The starting design is a 66-residue minibinder that lays its second and third helices against ribonuclease P/MRP protein subunit POP5 from Rhizophagus. Structures and outcomes alike are computed rather than measured, with each verdict on binding drawn from a modelled interface.

Target sequence, possibly one domain of the protein: MVRLKNRWLLFEVIFEDTFYVSSSSSSSPPSQKLEALSTRDVYSAIKDSVQINFGDYGVGCIAASISVKYFSPFTNIGVLRISRDHYHIVWGAMTFITQIKTRKCLIRVLHLGGTIKQCQLSAINYDRDQILLLRRQAELRGENT

Starting design: SEIEEIIRRLEALLELVKKKDKKGDLFGKVVEERIEDLIDLIRESPDDPEFLQLAADSIFDFVLSQ

A model of the two together, with the target as the first chain:
């Protein structure tokens, strides 16, 4: 029996257009929500990035083992599985993505783990830490005055 | 400026990657070339420093996890 060793990547897609919501003050019409990303869109973007950066060799390495298990179009957080031997190719390819479906973006890897449960726990901790950071920044600016 | 500081950090990171890469390390060479391309892109067409800082941090996390 072959034991497959997997790694799980928790990731977030950050779009430039939603990141800059407060800075978009030109005379253009109100911002329109672009179509939400699907799991297939994310997978295709990752595979294309592997092809661009690592060629057919890279695609061959990951094709049998990569699986995007979850992606929320509301939070843009996702979880993918990849073999232990090739996670560095996928992580690199994700880091080098600069756009998906004509929207300028970046992908952050929030956690690398051996189980999906570790990724879920890390996502909870990430959300909590971001909330606490925002509260501290608000307190330091004296927004209560 | 904040853009220049981001570039300086990426250049320092590139130096670290170059020093760690062994002869014939194809993966490491691809990483070097991609970091160089990103530095050149930022110099030619700088974006908002806050977004570029997030991008640089992501690259740092990737490299340092290797």
């Amino acid at each position: 029996m072959v034991r497959l060793k997997n790694r799980w990547l928790l990731f977030e897609v950050i779009f430039e257009d939603t990141f800059y919501v407060s800075s978009s003050s030109s005379s253009s019409p109100p911002s329109q929500k672009l179509e939400a990303l699907s799991t297939r869109d994310v997978y295709s973007a990752i595979k294309d990035s592997v092809q661009i950066n690592f060629g057919d060799y890279g695609v061959g390495c990951i094709a049998a083992s990569i699986s995007v298990k979850y992606f929320s179009p509301f939070t843009n957080i996702g979880v993918l599985r990849i073999s232990r031997d090739h996670y560095h190719i996928v992580w690199g390819a994700m880091t080098f993505i600069t756009q998906i479906k004509t929207r300028k973006c970046l992908i952050r890897v929030l956690h690398l783990g051996g189980t999906i449960k570790q990724c879920q726990l890390s996502a909870i901790n990430y959300d909590r830490d971001q909330i606490l950071l925002l509260r501290r920044q608000a307190e330091l600016r004296g927004e209560n005055t | 400026s904040e853009i220049e500081e981001i570039i300086r950090r990426l250049e320092a990171l590139l130096e670290l990657v170059k020093k760690k890469d062994k002869k014939g390390d194809l993966f490491g060479k691809v990483v070097e070339e991609r970091i160089e391309d990103l530095i050149d892109l930022i110099r030619e067409s700088p974006d908002d420093p806050e977004f570029l800082q997030l991008a640089a941090d992501s690259i740092f996390d990737f490299v340092l996890s290797q």

On binder helix 2, Phe27 rests against the target's Phe54 and His88, Val30 against Asn53 and Phe54, and Arg34 against Phe96. The later part of helix 3 follows a target helix, with Ile59, Phe62 and Ser65 covering Trp91, Gly92 and Thr95. Near the start of helix 3, Phe51 sits between a target loop (Glu16, Phe19, Tyr20) and strand (Cys105, Leu106). The binder's Asp48, Glu50 and Leu54 also meet that loop.

Each step is compared with the working design, the best found up to that point.

## Step 1: I59V and F62W

With I59V and F62W together, predicted binding is weaker. In the working design both helix 3 residues touch the target's Thr95, and Phe62 also covers Trp91 and Gly92. The variant has no reliable pose. Valine may leave a gap or tryptophan may crowd the target helix, but their effects cannot be separated.

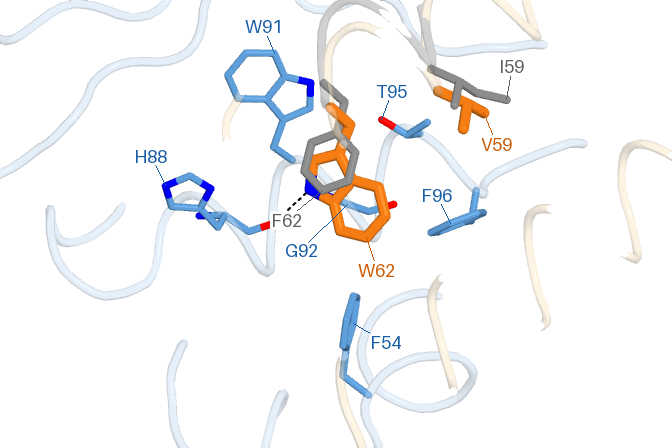
F62W and I59V near the target's Trp91, Gly92 and Thr95, with old side chains gray, new ones orange and target residues blue. Each close-up shows one of several predicted models, with close polar atoms joined by dashes; a bond that most other predictions lack is treated as absent in the text.

## Step 2: F51L and F62Y

Pairing F51L with F62Y makes predicted binding much weaker. Binder Phe51 loses the ring that lay between the target's loop and strand, while position 62 gains a hydroxyl near Trp91 and Gly92. The model cannot place this variant with confidence, and either change could be responsible.

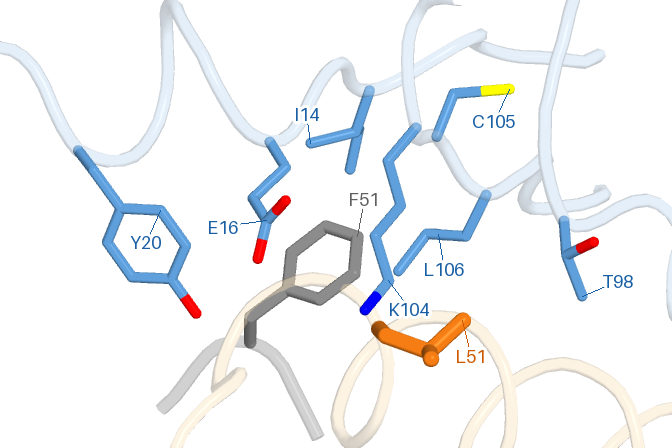
F51L, overlaid on the earlier pose, with the target's Glu16, Tyr20, Cys105 and Leu106.

## Step 3: S65Q

S65Q leaves predicted binding essentially unchanged. Near the end of binder helix 3, glutamine touches the target's Trp91 just as serine does. The longer polar side chain finds no new partner, suggesting a tolerant position at the rim of the interface. Ser65 stays.

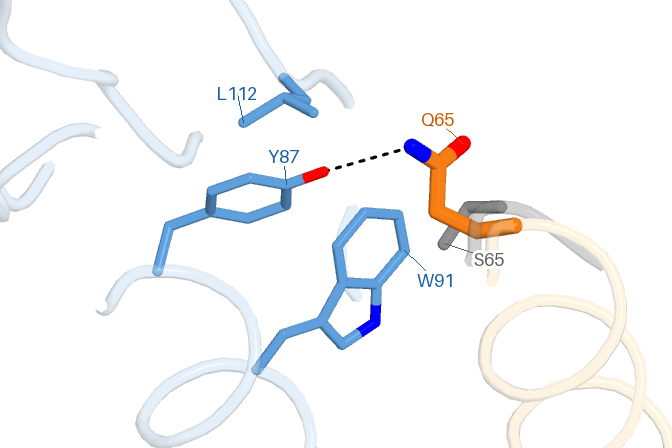
S65Q beside the target's Tyr87, Trp91 and Leu112.

## Step 4: R34K

Predicted binding is about the same with R34K. Lysine keeps this helix 2 position against the target's Phe96 and adds a hydrogen bond to Asn53, without evident benefit. Both arginine and lysine offer a long aliphatic stem and a positive tip, which may explain why either serves. Arg34 is retained.

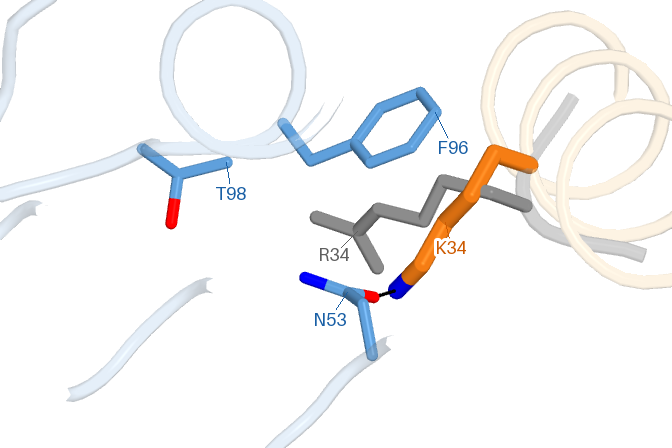
R34K with the target's Asn53, Phe96 and Thr98.

## Step 5: F62S

F62S gives much weaker predicted binding. The binder's phenylalanine covers target Trp91, Gly92 and Thr95, whereas the serine variant lacks a dependable pose. Because glycine has no side chain, it leaves room on a helix surface for a flat ring. A small polar serine probably cannot fill that space.

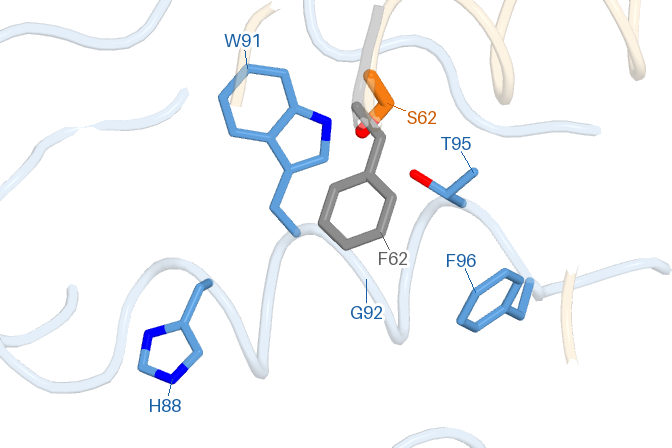
F62S, superposed on the earlier pose, facing the target's Trp91, Gly92 and Thr95.

## Step 6: F51L

On its own, F51L makes predicted binding far weaker. Binder Phe51 reaches from the target's Glu16, Phe19 and Tyr20 across to Cys105 and Leu106, and with leucine the placement becomes uncertain. Leucine is also hydrophobic, so the ring's size and shape are likely what count. This change alone could account for the loss in step 2.

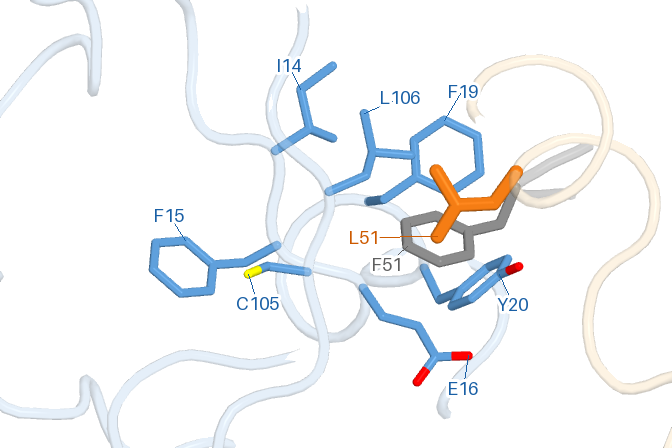
F51L on the earlier pose, among the target's Glu16, Phe19, Tyr20, Cys105 and Leu106.

## Step 7: F51L and L54F

When F51L is combined with L54F, predicted binding is much weaker. Binder Leu54 lies one helical turn from Phe51, and both touch the target's Phe19. The swap preserves composition but yields no trustworthy pose. A ring at 54 apparently cannot replace the one at 51, though the effect of L54F alone is unknown.

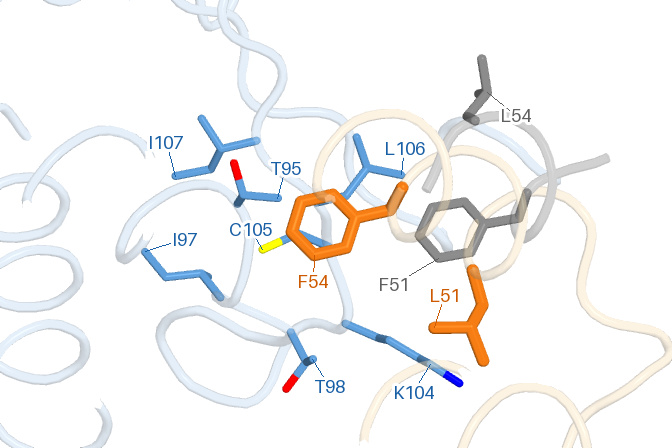
F51L and L54F, laid over the earlier pose, near the target's Thr98, Lys104, Cys105 and Leu106.

## Step 8: F62L

Predicted binding becomes far weaker with F62L. The binder's ring over target Trp91, Gly92 and Thr95 gives way to a smaller, branched side chain, and no clear pose emerges. Since leucine fares poorly as serine does, hydrophobicity seems insufficient here, and the site probably favors a broad aromatic face.

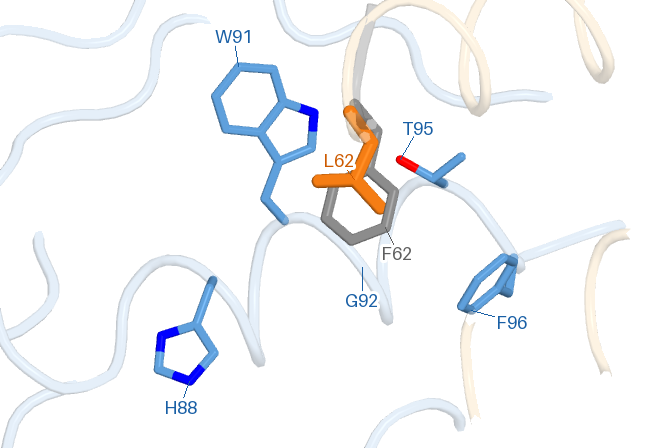
F62L, shown on the earlier pose, against the target's Trp91, Gly92 and Thr95.

## Step 9: F27M

F27M makes predicted binding stronger. On binder helix 2, methionine touches the same target residues as phenylalanine, Phe54 and His88. The gains appear elsewhere: binder Leu26 now reaches Phe54, and Val30 and Phe62 reach Phe96. A slimmer, flexible side chain may let the helices settle more closely against the target. F27M is carried into the working design.

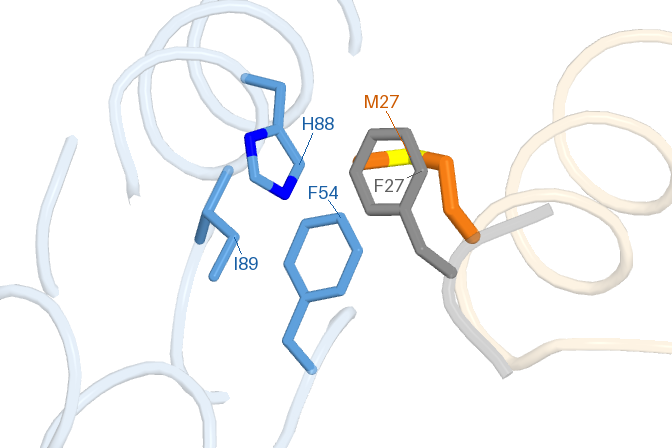
F27M beside the target's Phe54, His88 and Ile89.

## Step 10: R34Q

With R34Q, predicted binding is much weaker. In the updated working design, binder Arg34 hydrogen-bonds to the target's Asn53 while lying against Phe96. The glutamine variant cannot be placed reliably. Glutamine can form hydrogen bonds, but it is shorter and uncharged, so the tolerance of lysine points to reach, positive charge or both.

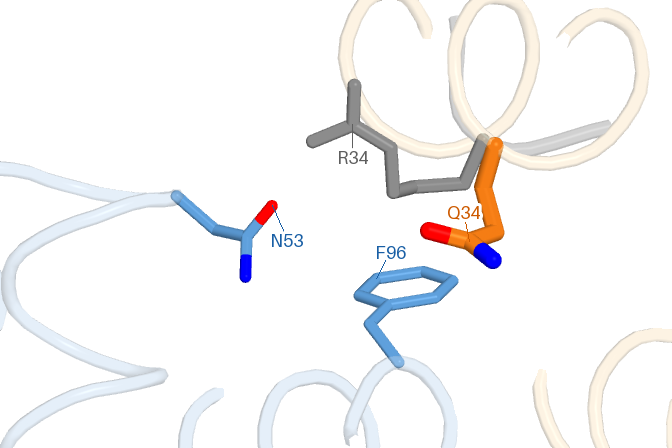
R34Q, overlaid on the earlier pose, with the target's Asn53 and Phe96.

## Step 11: R34N

R34N results in far weaker predicted binding. Asparagine is shorter still than glutamine and seems unlikely to span target Phe96 and Asn53 as the binder's arginine does. The pose is again uncertain. Both amides lose length and charge at once, so neither property can be singled out.

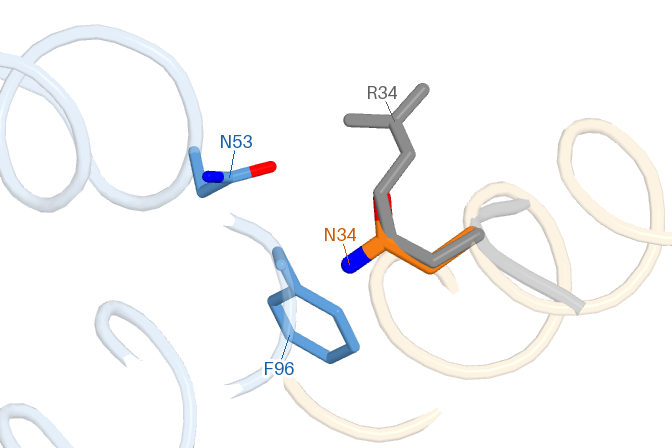
R34N, superposed on the earlier pose, near the target's Asn53 and Phe96.

## Step 12: M27Q and F62L

Together, M27Q and F62L leave predicted binding much weaker. Glutamine puts a polar amide where binder Met27 meets the target's Phe54 and His88, and leucine removes the ring covering Trp91, Gly92, Thr95 and Phe96. No convincing pose remains. F62L is already costly alone in step 8, so little can be concluded about glutamine at 27.

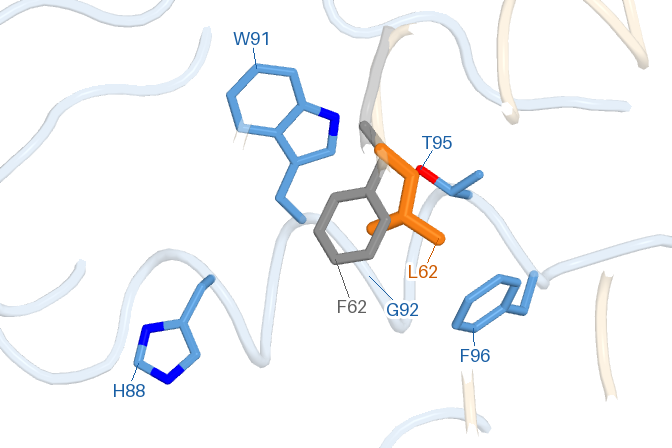
F62L on the earlier pose, with the target's Trp91, Gly92, Thr95 and Phe96.

## Step 13: L26A

Predicted binding is weaker after L26A. Leucine on binder helix 2 leans against the target's Phe54, but alanine makes no lasting contact with the target. Binder Phe62 also loses touch with Phe96. Both contacts arrived with F27M, suggesting that the reach of Leu26 helps maintain that closer fit.

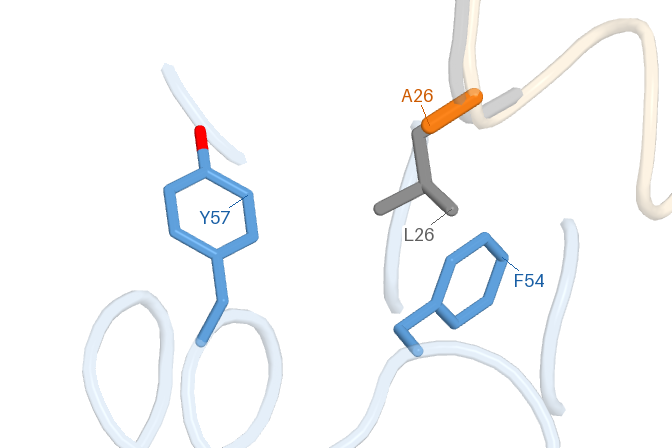
L26A opposite the target's Phe54 and Tyr57.

## Step 14: V30L and F51M

The combination of V30L and F51M gives much weaker predicted binding. Binder Val30 nestles among target Asn53, Phe54 and Phe96, where leucine adds bulk. Methionine replaces the ring of Phe51 between the target's loop and strand. The variant's position is unresolved. Losing that ring is a plausible cause, given step 6, but V30L may contribute.

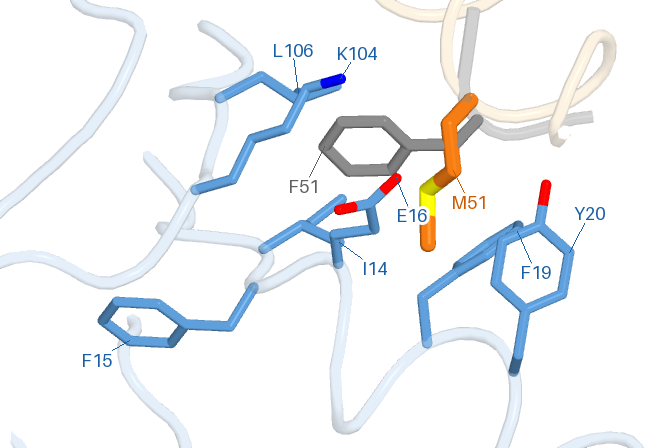
F51M, laid over the earlier pose, near the target's Glu16, Phe19, Tyr20 and Leu106.

## Step 15: F62Y

F62Y by itself makes predicted binding weaker. Tyrosine still covers the target's Trp91 and Gly92 and adds a hydrogen bond to the backbone of His88. However, it gives up Thr95 and Phe96, and binder Leu26 slips away from Phe54. Accommodating the hydroxyl may shift the ring, costing more in packing than the hydrogen bond returns.

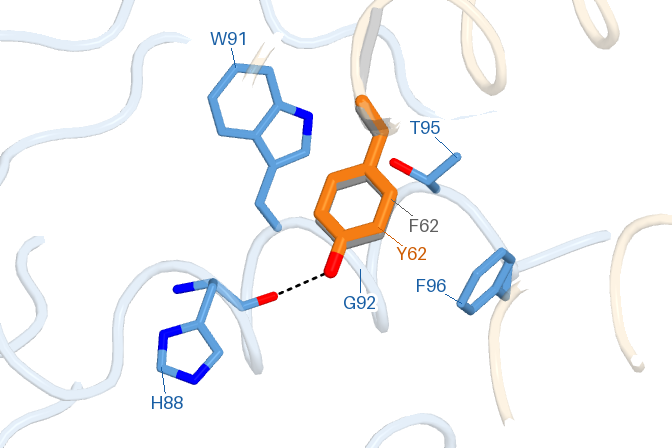
F62Y with the target's His88, Trp91, Gly92, Thr95 and Phe96.

## Step 16: L26F and F62K

Predicted binding is far weaker with L26F and F62K. The first enlarges the binder side chain next to target Phe54, and the second puts a charge on the largely nonpolar patch around Trp91 and Gly92. The model offers no firm pose. Earlier results at position 62 make lysine the likelier cause, although neither change is isolated.

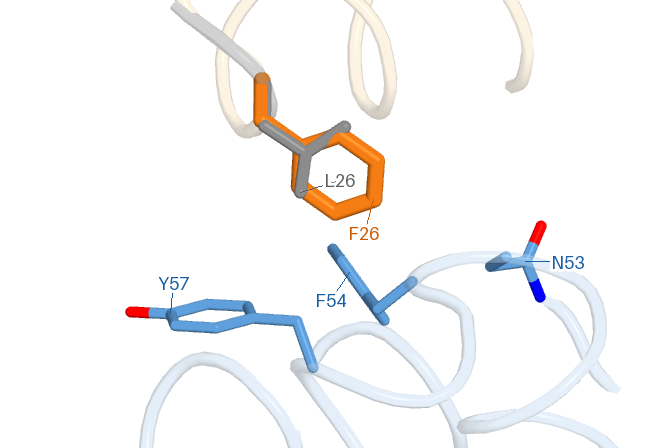
L26F, shown on the earlier pose, beside the target's Asn53, Phe54 and Tyr57.

## Step 17: A55R and D61E

With A55R and D61E, predicted binding is much stronger. On binder helix 3, Ala55 only grazes the target's Leu106. Arginine lies along Thr98 and Leu106 and hydrogen-bonds to the backbone of Ile97 and Cys105, a natural role for a long side chain tipped with hydrogen-bond donors. Glu61, one methylene longer than aspartate, turns a marginal approach to target Trp91 into a packing contact.

The nearby binder loop also shifts. Asp47 now touches the target's Lys104 and Glu16, taking over from Asp48 an unfavorable closeness to the negative charge of Glu16. Binder Phe51 loses its packing and backbone hydrogen bond with target Tyr20. Arg55 makes the more extensive new interactions, but the gain can only be assigned to the pair. Both changes join the working design.

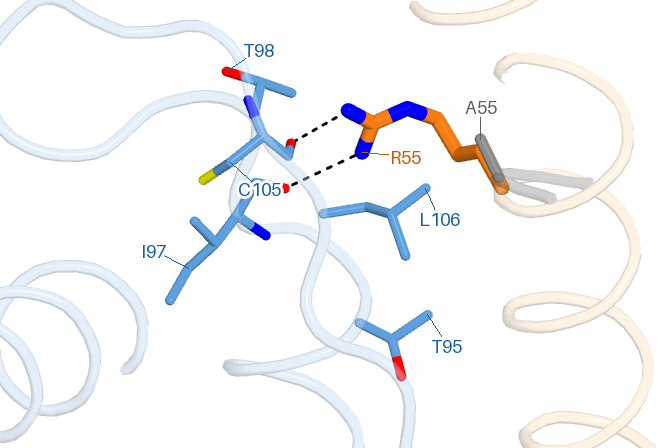
A55R with the target's Ile97, Thr98, Cys105 and Leu106.

## Step 18: L26V and V30Y

L26V with V30Y produces weaker predicted binding. Binder Leu26 now touches both Phe54 and Tyr57 of the target, and the shorter valine keeps no steady hold on either. Tyr30 meets Asn53 and Phe54, as Val30 does, and gains no partner for its extra bulk. The loss at 26 resembles step 13, though the tyrosine may share responsibility.

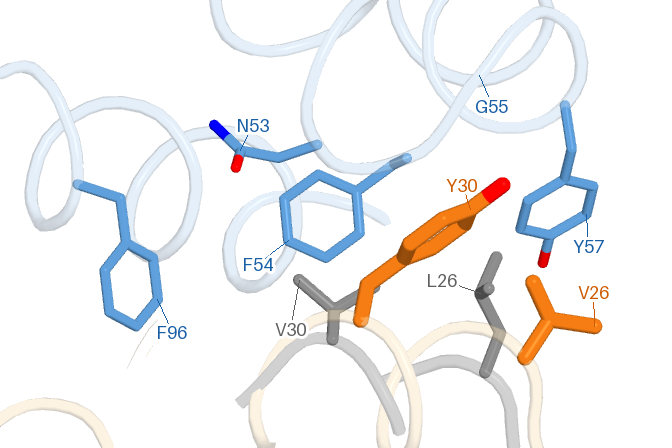
V30Y and L26V facing the target's Asn53, Phe54, Tyr57 and Phe96.

## The final design

The best design overall comes from step 17 and carries F27M, A55R and D61E. Its predicted binding is much stronger than that of the starting design, and its interface is modelled with confidence.

Final design: SEIEEIIRRLEALLELVKKKDKKGDLMGKVVEERIEDLIDLIRESPDDPEFLQLRADSIFEFVLSQ

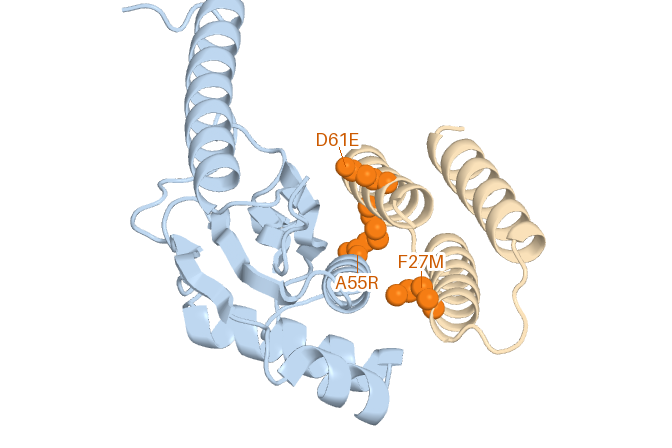
The final complex, with the target pale blue, the binder pale orange and side chains that differ from the start as orange spheres.

## What the target favors

The predictions favor two phenylalanine anchors on binder helix 3. Phe51 fits between the target's loop at Glu16 and Phe19 and its strand at Cys105 and Leu106, while Phe62 lies over Trp91 and Gly92. Every variant replacing either one has weaker predicted binding. Leucine is a poor substitute at both, as are serine and, less severely, tyrosine at 62.

On helix 2, the models prefer flexible methionine to phenylalanine at 27, against target Phe54 and His88. They favor leucine's reach at 26, toward Phe54 and Tyr57, over shorter side chains. Position 34 suits a long, positive residue beside target Asn53 and Phe96, and the shorter neutral amides are best avoided.

Arg55, which reaches the target backbone at Ile97 and Cys105, and Glu61, against Trp91, are favored as a pair. Binder position 65 accepts serine or glutamine. Extra hydrogen bonds do not by themselves improve predicted binding, and the models favor adding them where the aromatic anchors stay seated.